# A nanobody against a But2 C-terminal domain: replacements at the interface, one trial at a time

The surface that this binder covers is a mostly nonpolar patch made of strands and loops, with polar backbone exposed along its edges. It belongs to the ubiquitin 3 binding protein But2 C-terminal domain-containing protein from Coniochaeta sp. 2T2.1, and the binder is a nanobody. Every structure and every outcome here is computed, read from modelled complexes and the scores of their interfaces; nothing has been measured.

Target: MKWQTITLTLFASGALSSPIAALSKNDIYTLRVSSKYAPEIDGKPLTLSPTGQIGVYPQSPAIQFYTVPSASGRTVELHKFPTVSNSDQVLAFVGANDLLDFSVADPDAAPPAGKTCDYKSFSLESRPGVVGRPENVVNYKGAKGGNWVAFKKGDKEGWSINWRGADAVTIARRSYMIVDVVYEPVGAEAGPVVGSS

Starting nanobody: QVQLVESGGGLVQAGGSLRLSCAASGFTGRPIATWWYRQAPGKEREWVAAIDLVIGITWYADSVKGRFTISRDNAKNTVYLQMNSLKPEDTAVYYCNVQESIGEFGQRNYWGQGTQVTVSA

Modelled complex:
């Protein structure tokens, strides 16, 4: 029993009976990078840029979310906490090719012209770790294979976090690092959830 | 100028109840979340309850589930923490933190000065 189940708990009832949107609220989660190949960002939280891109950005708020089961029942949607507008915001992969941006999106808005927006194909998994640790990882099942990658943007601009599909004919360069994205529940402590310098 | 005013703290016997208030004013953006934290002497600050002010979803730490209830009155820009079945272990300074939106993706956090809750055996 290595897979950890995210348990939905109704506060008034304390019972799990069926998946509904109100039942997705058991925990608030954060995300962190895990990588043996990118020590500069290993263990750092994923944060939200002023343009809605998710990555490792200095002095930016850590991304927080709760889960909602997808209609398929095999994947989850990651819903941003807190809600900023009158509609939900989701964590999504947005793109036109095999290199997808990890971004906050409005699930009810049309994608940018010529792009898709997929917020329904994530899974939260617990794997036997790469040597030395078990990992609670975010997987993406909306592409045929692939992995998380990180791109360094500029000296003070941080790192973008993307999905690179298995068949991507992206730039055959050493400009990206392979990473994992790890999920954790928000802990008892207060301060590190909000960007601080 | 943003101001957060906590109130409702005091001394209460174990098994009793208190209702804390966090009244907020002076925001230029929209308040979008409130967290209640507490800090007991010699301990790290810990969150106890949170609310999404837009859609009303709430979260509770395990130590307070079933005893504490967070609620809101958006018209008054006030968030409440109803604390029932209080235990001596609930003795702490209680703080509210309010998150304010800045544009579509930005946020600021504001802290109140805290209100003391003391639960006697």
């Amino acid at each position: 029993m290595k897979w950890q189940t995210i348990t939905l708990t109704l506060f008034a009832s304390g019972a799990l009976s069926s998946p509904i949107a109100a039942l997705s609220k058991n925990d608030i989660y954060t995300l962190r990078v895990s990588s043996k190949y990118a020590p500069e960002i290993d263990g750092k939280p994923l944060t939200l840029s002023p343009t809605g891109q998710i990555g490792v950005y200095p002095q930016s708020p850590a991304i927080q979310f709760y889960t909602v089961p997808s209609a398929s029942g095999r994947t989850v949607e990651l819903h941003k906490f807190p809600t900023v507008s009158n509609s939900d915001q989701v964590l999504a992969f947005v793109g036109a090719n095999d290199l997808l941006d990890f971004s906050v999106a409005d699930p009810d808005a049309a994608p940018p012209a010529g792009k898709t927006c997929d917020y329904k194909s994530f899974s939260l998994e617990s794997r036997p770790g790469v040597v030395g640790r078990p990992e609670n990882v975010v997987n993406y099942k909306g592409a045929k294979g692939g992995n998380w990658v990180a791109f360094k943007k500029g000296d003070k601009e941080g790192w973008s976090i993307n999905w690179r599909g298995a068949d991507a004919v992206t730039i055959a360069r050493r400009s990206y690092m392979i990473v994992d994205v790890v999920y954790e529940p928000v802990g008892a402590e207060a301060g590190p959830v909000v960007g601080s310098s | 100028q943003v101001q957060l005013v906590e109130s409702g703290g005091g001394l209460v016997q174990a098994g009793g109840s208190l209702r804390l208030s966090c009244a907020a004013s002076g925001f230029t953006g929209r308040p979008i979340a409130t967290w209640w934290y507490r800090q007991a002497p010699g301990k790290e600050r810990e969150w106890v309850a949170a609310i999404d002010l837009v859609i009303g979803i709430t979260w509770y730490a395990d130590s307070v589930k079933g005893r504490f209830t967070i609620s809101r009155d958006n018209a008054k820009n006030t968030v409440y923490l109803q604390m029932n079945s209080l235990k001596p272990e609930d003795t702490a300074v209680y703080y509210c933190n309010v998150q304010e939106s800045i544009g579509e993706f930005g946020q600021r956090n504001y802290w109140g000065q805290g209100t003391q809750v003391t639960v006697s055996a």

Residues are numbered sequentially along each chain, so the nanobody numbers are not those of a standard antibody scheme.

In the starting model, the target's F81, P82, T83 and V84 form a central loop. The binder's I32 and A33 (CDR1) lie against it, and so does D52 (CDR2), which also hydrogen-bonds to T83 through both its side chain and its backbone. To one side, the binder's W59 covers the target's N26, D27, I28, Y66 and F81, while I57 rests on Y66. To the other, F105 in CDR3 sits among the target's L48, P50, T51, G52 and V104. The binder's framework runs along a further target loop, where W47 pairs backbone to backbone with A188.

Each trial changes the parent, meaning the best design so far. A variant becomes the new parent only if its predicted effect is positive.

## 1. I55Y

This trial makes a single replacement in CDR2, I55Y. The predicted effect is strongly negative, and the parent stays. In the parent, I55 only grazes the target's Y66, T83 and D88. With tyrosine there, the model no longer places the binder with confidence, so there are no new contacts to read. A likely reason is size: the larger, polar-tipped ring may not fit where isoleucine sits.

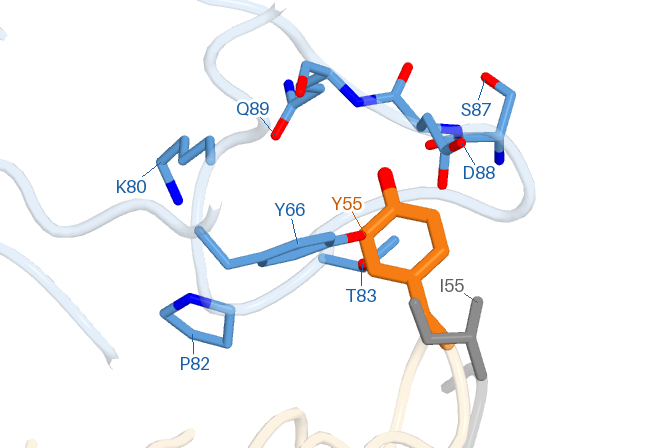
Close-up of I55Y laid onto the earlier design's pose, with the old side chain in gray, the new one in orange and target residues including Y66, T83 and D88 in blue. Throughout, dashed lines are the polar contacts of just the one model drawn; the text follows the consensus of the predictions, so the two can differ.

## 2. I32R/A33I/I57F/S101P

Two replacements fall in CDR1 (I32R, A33I), one in CDR2 (I57F) and one in CDR3 (S101P). Together they make the design much less likely to bind, by the model, and the parent is kept. I32 lies on the target's P82 and V84, A33 on F81 and P82, and I57 on Y66, while S101 lightly touches V84. No dependable placement comes back for the variant. Arginine probably suits position 32 poorly, since it brings a charge to a nonpolar contact, but the trial cannot separate its share from the other three.

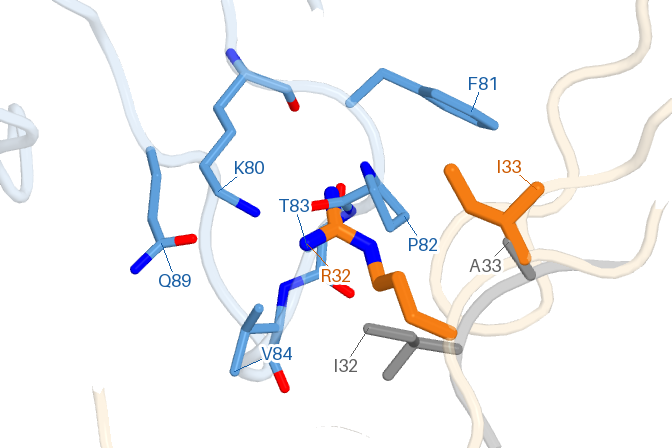
Close-up of I32R and A33I laid onto the earlier design's pose, with the target's F81, P82 and V84 among the residues drawn.

## 3. I32T/D52N/I57K/F105Y

Here I32T, D52N, I57K and F105Y are made together. The predicted effect is negative, though the binder is still placed on the site, and the parent does not change. T32 keeps P82 but loses V84. N52 still lies on F81 but gives up both hydrogen bonds to T83, and V54 nearby loses its own contact with T83. K57 only brushes N26 and Y66. Y105, by contrast, holds all five target residues that F105 held, and S101 gains V84. The lost hydrogen bonds at position 52 are a plausible cause, because asparagine lacks aspartate's negative charge and accepts hydrogen bonds less strongly.

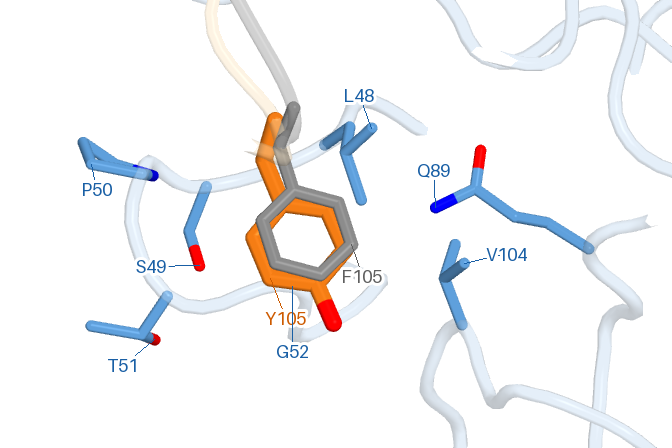
Close-up of F105Y beside the target's L48, P50, T51, G52 and V104.

## 4. I57K/E104V/F105N/Q107Y

This set joins I57K in CDR2 to three CDR3 replacements, E104V, F105N and Q107Y. The variant is far less likely to bind, by the model, and is not carried forward. F105 is the main CDR3 contact, set among L48, P50, T51, G52 and V104. E104 has slight contact with the target's V84 and Q89, and Q107 with K80 and P82. The prediction gives no trustworthy arrangement. Trading an aromatic ring for a small polar amide at 105 probably hurts in a nonpolar setting, though any of the four could contribute.

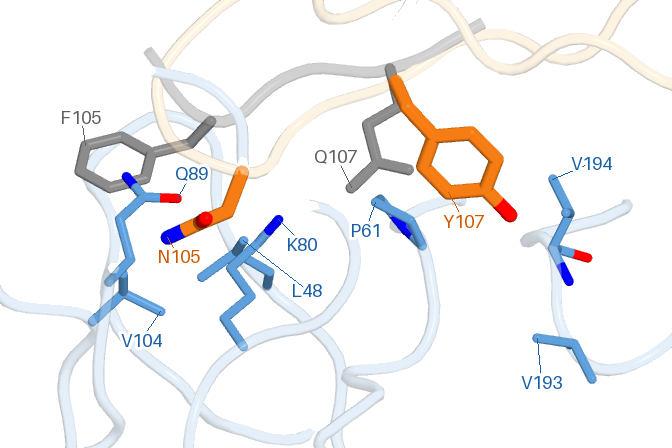
Close-up of F105N and Q107Y laid onto the earlier design's pose, near the target's L48, K80 and V104.

## 5. A33M/I57Q/W59G/F105V

The replacements are A33M, I57Q, W59G and F105V. Their combined predicted effect is strongly negative, so the parent remains. W59 is the broadest CDR2 contact, spanning N26, D27, I28, Y66 and F81, and glycine leaves no side chain to cover them. Valine at 105 is also much smaller than phenylalanine. The model cannot settle on a pose, and the likeliest explanation is the loss of nonpolar bulk at two anchor points, with A33M and I57Q as possible contributors.

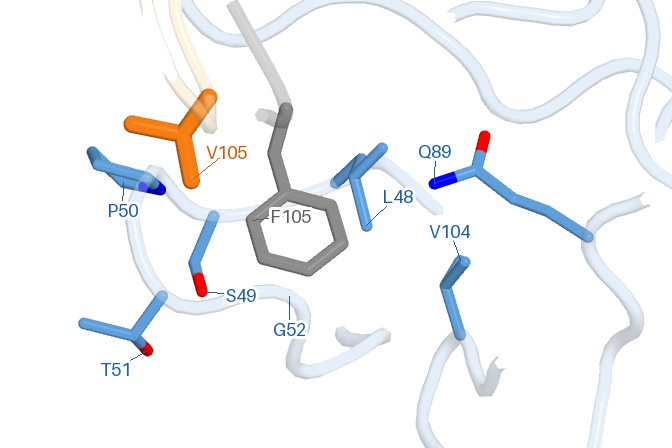
Close-up of F105V laid onto the earlier design's pose, with the target's L48, P50, T51, G52 and V104 among the residues drawn.

## 6. N109F

N109F, late in CDR3, is tried alone. It makes the design much less likely to bind, by the model, and is dropped. Because nothing else changes, the predicted loss belongs to this replacement. The contacts hardly explain it: N109 makes only glancing contact with the target's V194, and the variant has no reliable pose to compare.

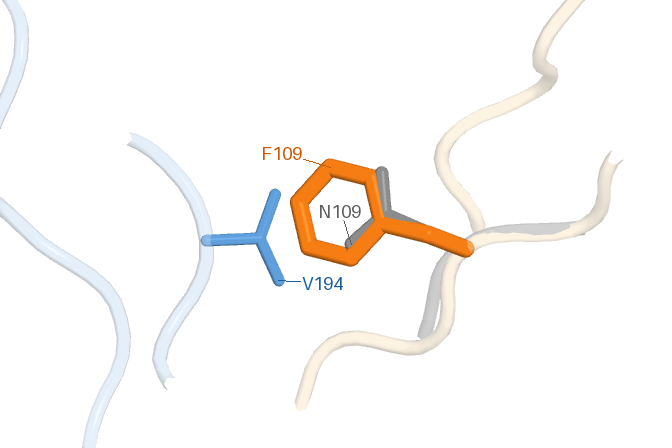
Close-up of N109F laid onto the earlier design's pose, beside the target's V194.

## 7. W59L

This trial changes only W59, to leucine. The predicted effect is positive, and W59L becomes part of the new parent. L59 keeps I28, Y66 and F81 but lets go of N26 and D27. Around it, the binder's W47 reaches I28, A50 reaches F81 and D52 reaches P82. In exchange, I32 loses V84, while D52 and V54 lose their packing against T83. The smaller side chain may let its neighbours settle closer to the target while still covering the nonpolar centre of the patch.

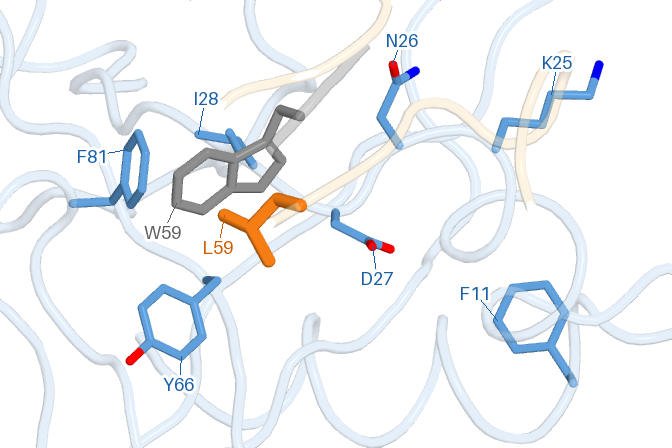
Close-up of W59L beside the target's N26, D27, I28, Y66 and F81.

## 8. V54T/I57K/S101A/F105Y

V54T and I57K in CDR2 are combined with S101A and F105Y in CDR3. The variant is more likely to bind, by the model, and all four replacements are carried forward. T54 now rests on the target's N86, where V54 had only loose contact. K57 lies along Y66 and F81, and Y105 regains T51 while keeping L48, P50 and G52. A101 loses S101's faint touch on V84. Elsewhere, L59 picks up N26, and the N109 side chain hydrogen-bonds to the backbone of V193. Lysine's long carbon chain can plausibly cover Y66 as isoleucine did, but the gain belongs to the set; I57K and F105Y also appear in the unsuccessful third trial.

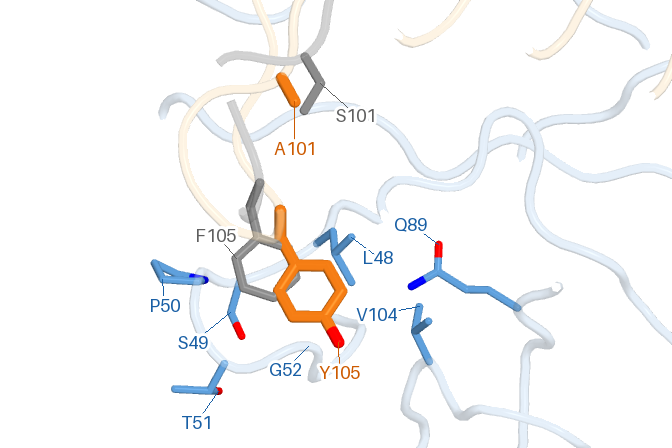
Close-up of F105Y and S101A, with the target's L48, P50, T51 and G52 among the residues drawn.

## 9. I32Y/D52K/L59P/Y105P

The four replacements are I32Y, D52K, L59P and Y105P. Together their predicted effect is strongly negative, and the parent is unchanged. They touch every main anchor: I32 on P82; D52 on F81 and P82, with its hydrogen bonds to T83; L59 on N26, I28, Y66 and F81; and Y105 on L48, P50, T51 and G52. The variant has no confidently modelled complex. Lysine at 52 reverses the charge of the residue that holds T83, which probably costs those bonds, but the trial does not single it out.

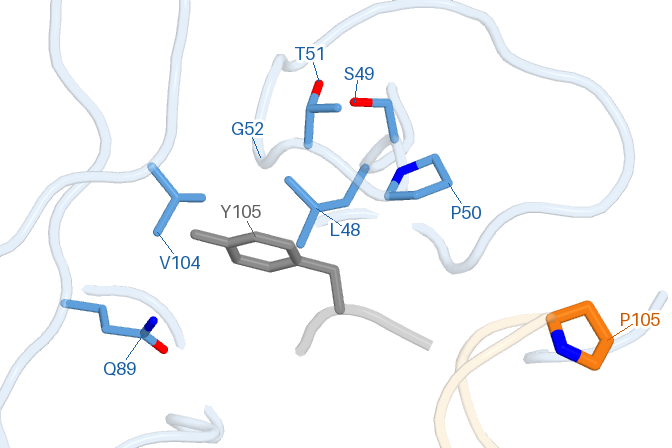
Close-up of Y105P laid onto the earlier design's pose, with the target's L48, P50, T51 and G52 among the residues drawn.

## 10. I32V

I32V stands alone in this trial. The predicted effect is neutral, and the parent is kept without it. V32 still rests on P82. The binder's A33 gains F81, but W35 and Y37 both lose P192, and N109 loses its hydrogen bond to the backbone of V193. Valine and isoleucine are both branched and nonpolar, which probably explains why so little changes.

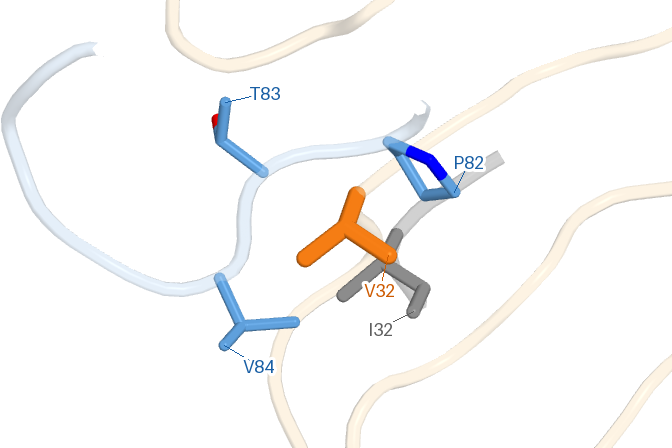
Close-up of I32V beside the target's P82, T83 and V84.

## 11. I32V/L59F/G106S/Q107T

I32V returns, now with L59F, G106S and Q107T. The variant is more likely to bind, by the model, and becomes the new parent with all four replacements. The binder shifts on the target. V32 touches V84 as well as P82, and F59 covers the same four residues as L59. S106 grazes V84. T107 gives up P61 and V193, but its backbone hydrogen-bonds to S196. The side chains of R30 and W47 hydrogen-bond to the backbones of S85 and G187, and W47 pairs again with A188, backbone to backbone. W35 loses Q64, W47 loses I28 and A50 loses F81. The new polar contacts may outweigh that lost packing, but no single replacement can be credited.

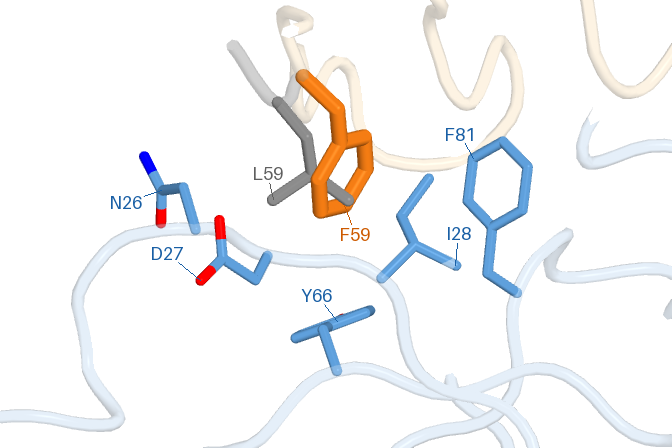
Close-up of L59F beside the target's N26, D27, I28, Y66 and F81.

## 12. K57L

Only K57 changes, to leucine. By the model, the variant is about as likely to bind as the parent, and it is not carried forward. K57 hydrogen-bonds to the target's N26 and lies on Y66; L57 keeps only Y66. W35 regains Q64, while the binder's E44 comes near the target's E189, two like charges. Nonpolar cover over Y66 probably matters more here than the hydrogen bond to N26.

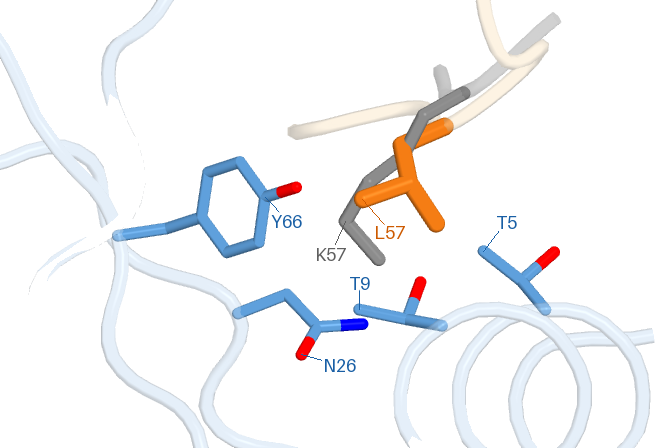
Close-up of K57L, with the target's N26 and Y66 among the residues drawn.

## 13. K57E

The same position is changed alone again, this time to glutamate. The predicted effect is strongly negative, and the parent keeps its lysine. E57 has no lasting contact with the target, and the whole binder sits differently, so both the N26 bond and the cover over Y66 are gone. Charge is the probable reason: the target's acidic D27 lies next to N26, and a second negative charge would be unwelcome there.

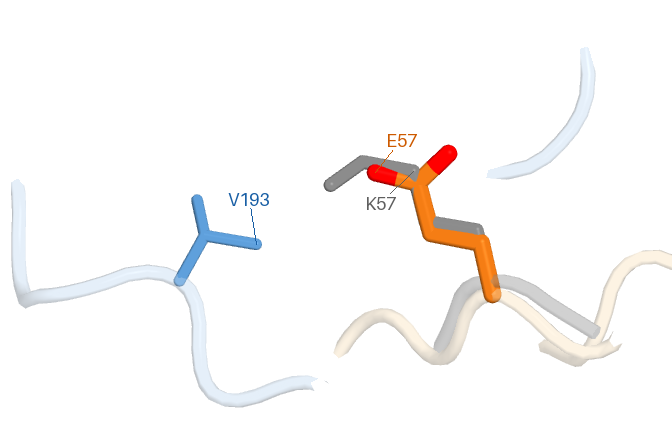
Close-up of K57E, with the old binder laid onto the new pose and the target's V193 drawn.

## 14. A33F/T54S/Y105A/R108Q

A33F, T54S, Y105A and R108Q are made together. They leave the design much less likely to bind, by the model, and the parent stays. A33 lies on P82, and T54 both touches T83 and hydrogen-bonds to its backbone. Y105 spans L48, P50, T51, G52 and V104, whereas R108 has no steady partner on the target. The variant's position cannot be modelled with confidence. Alanine at 105 removes the whole ring, a likely but unisolated cause.

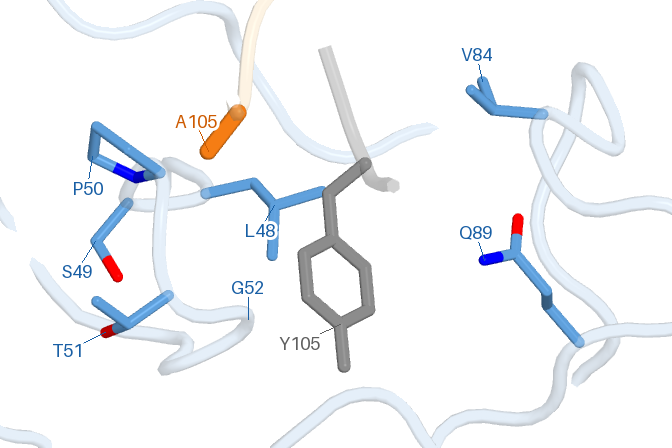
Close-up of Y105A laid onto the earlier design's pose, with the target's L48, P50, T51 and G52 among the residues drawn.

## 15. I51L/I55V/F59Y/T107D

This trial combines I51L, I55V and F59Y in CDR2 with T107D in CDR3. The predicted effect is strongly negative, and none of them is kept. The binder moves to a different pose. Y59 leaves N26, I28, Y66 and F81 for the target's V131 and G132; L51 brushes V131, and V55 touches nothing steadily. D107 forms a salt bridge with K36 in place of the backbone hydrogen bond to S196. The extra hydroxyl at 59 may sit poorly in a nonpolar contact, but the contacts do not show which replacement moves the binder.

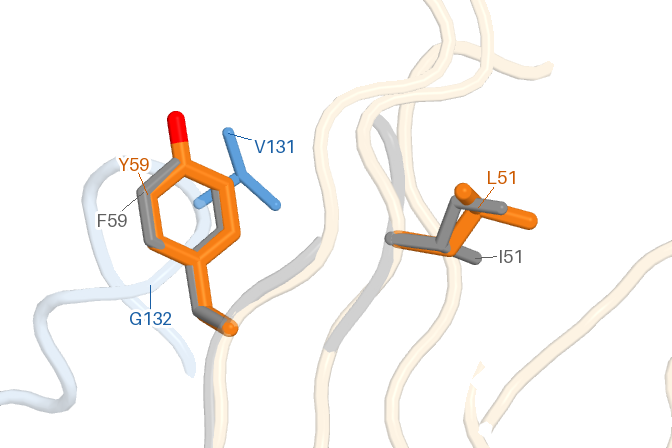
Close-up of F59Y and I51L, with the old binder laid onto the new pose and the target's V131 and G132 drawn.

## 16. R30K/V32L/I51L/D52E

The replacements are R30K, V32L, I51L and D52E, all close to their originals in character. Even so, the variant is far less likely to bind, by the model, and the parent is unchanged. L32 keeps P82 and V84, and L51 still grazes F81. K30 trades the backbones of V84 and S85 for a hydrogen bond to N86. E52 touches F81 and P82 but loses both hydrogen bonds to T83, and W47 loses its bonds to G187 and A188. W35 gains Q64 and V186 but loses P192, and A33 gains F81. Glutamate has aspartate's charge on a longer side chain, so its length probably spoils the fit at T83.

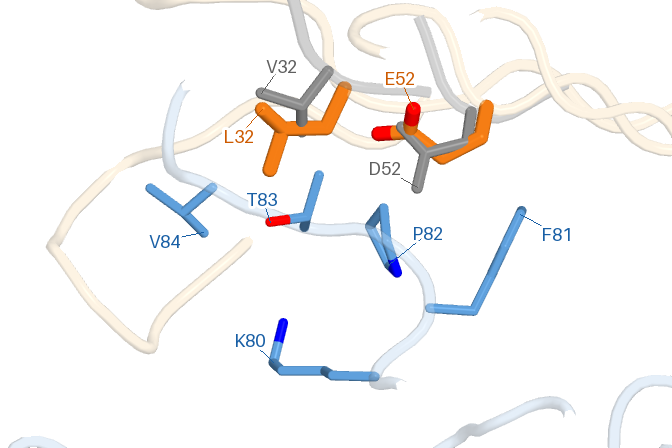
Close-up of D52E and V32L beside the target's K80, F81, P82, T83 and V84.

## 17. V32T/D52N/Y105F/T107E

V32T, D52N, Y105F and T107E are tried together. The predicted effect is strongly negative, and the parent stands. T32 loses V84. N52 keeps a hydrogen bond to T83 itself but not the one to its backbone. F105 holds the same five residues as Y105. E107 gains a salt bridge with K80 and contact with P82 and V84, but the backbone bond to S196 disappears. W47 loses G187, and W35 and Y37 lose P192, while A33 gains F81 and W35 gains Q64. The weakened hold on T83 is a reasonable suspect, and the new salt bridge evidently does not make up for the losses.

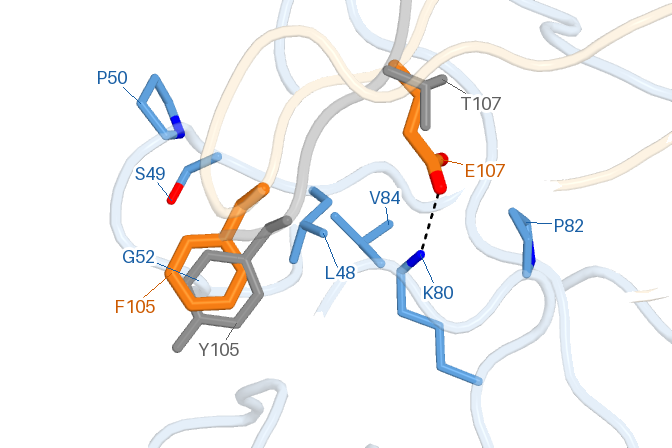
Close-up of Y105F and T107E, with the target's L48, P50, K80, P82 and V84 among the residues drawn.

## The final design

The best design is the one from trial 11. It differs from the start by I32V, V54T, I57K, W59F, S101A, F105Y, G106S and Q107T, and by the model it is much more likely to bind than the starting nanobody.

Final nanobody: QVQLVESGGGLVQAGGSLRLSCAASGFTGRPVATWWYRQAPGKEREWVAAIDLTIGKTFYADSVKGRFTISRDNAKNTVYLQMNSLKPEDTAVYYCNVQEAIGEYSTRNYWGQGTQVTVSA

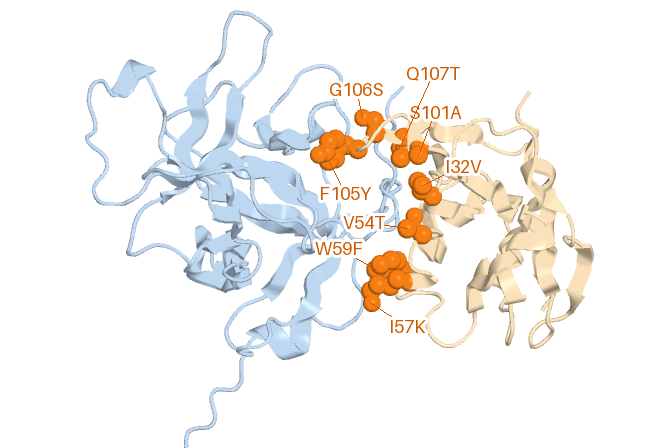
The whole final complex, with the target in pale blue, the binder in pale orange and the side chains that differ from the start as orange spheres.

## What this target wants from a binder

The predictions favor a binder that covers the nonpolar patch and also satisfies the polar backbone around it. Position 59 sits over I28, Y66 and F81 and favors a nonpolar side chain of middling to large size. Leucine improves on tryptophan by itself; phenylalanine arrives within a successful set. Glycine, proline and tyrosine appear only in sets that fail.

Position 105 favors an aromatic ring among L48, P50, T51, G52 and V104. Phenylalanine and tyrosine make much the same contacts, while asparagine, valine, proline and alanine all occur in failing sets. Position 52 favors aspartate, which holds T83; asparagine, lysine and glutamate each coincide with a predicted loss, though never alone.

Position 32 favors a small branched nonpolar residue against P82 and V84, with valine and isoleucine nearly interchangeable. Position 57 needs cover for Y66: lysine and leucine do about equally well, and glutamate, tested alone, is to be avoided. At position 107, threonine belongs to the best set, with its backbone bonded to S196, and the acidic replacements bring salt bridges without a predicted benefit.

The clearest warnings come from single replacements: an aromatic ring at 55 or 109 is strongly disfavored. Larger residues at 33 also appear only in failing sets, so keeping alanine there is the cautious choice. Where replacements were made together, these preferences remain inferences, best tested one position at a time.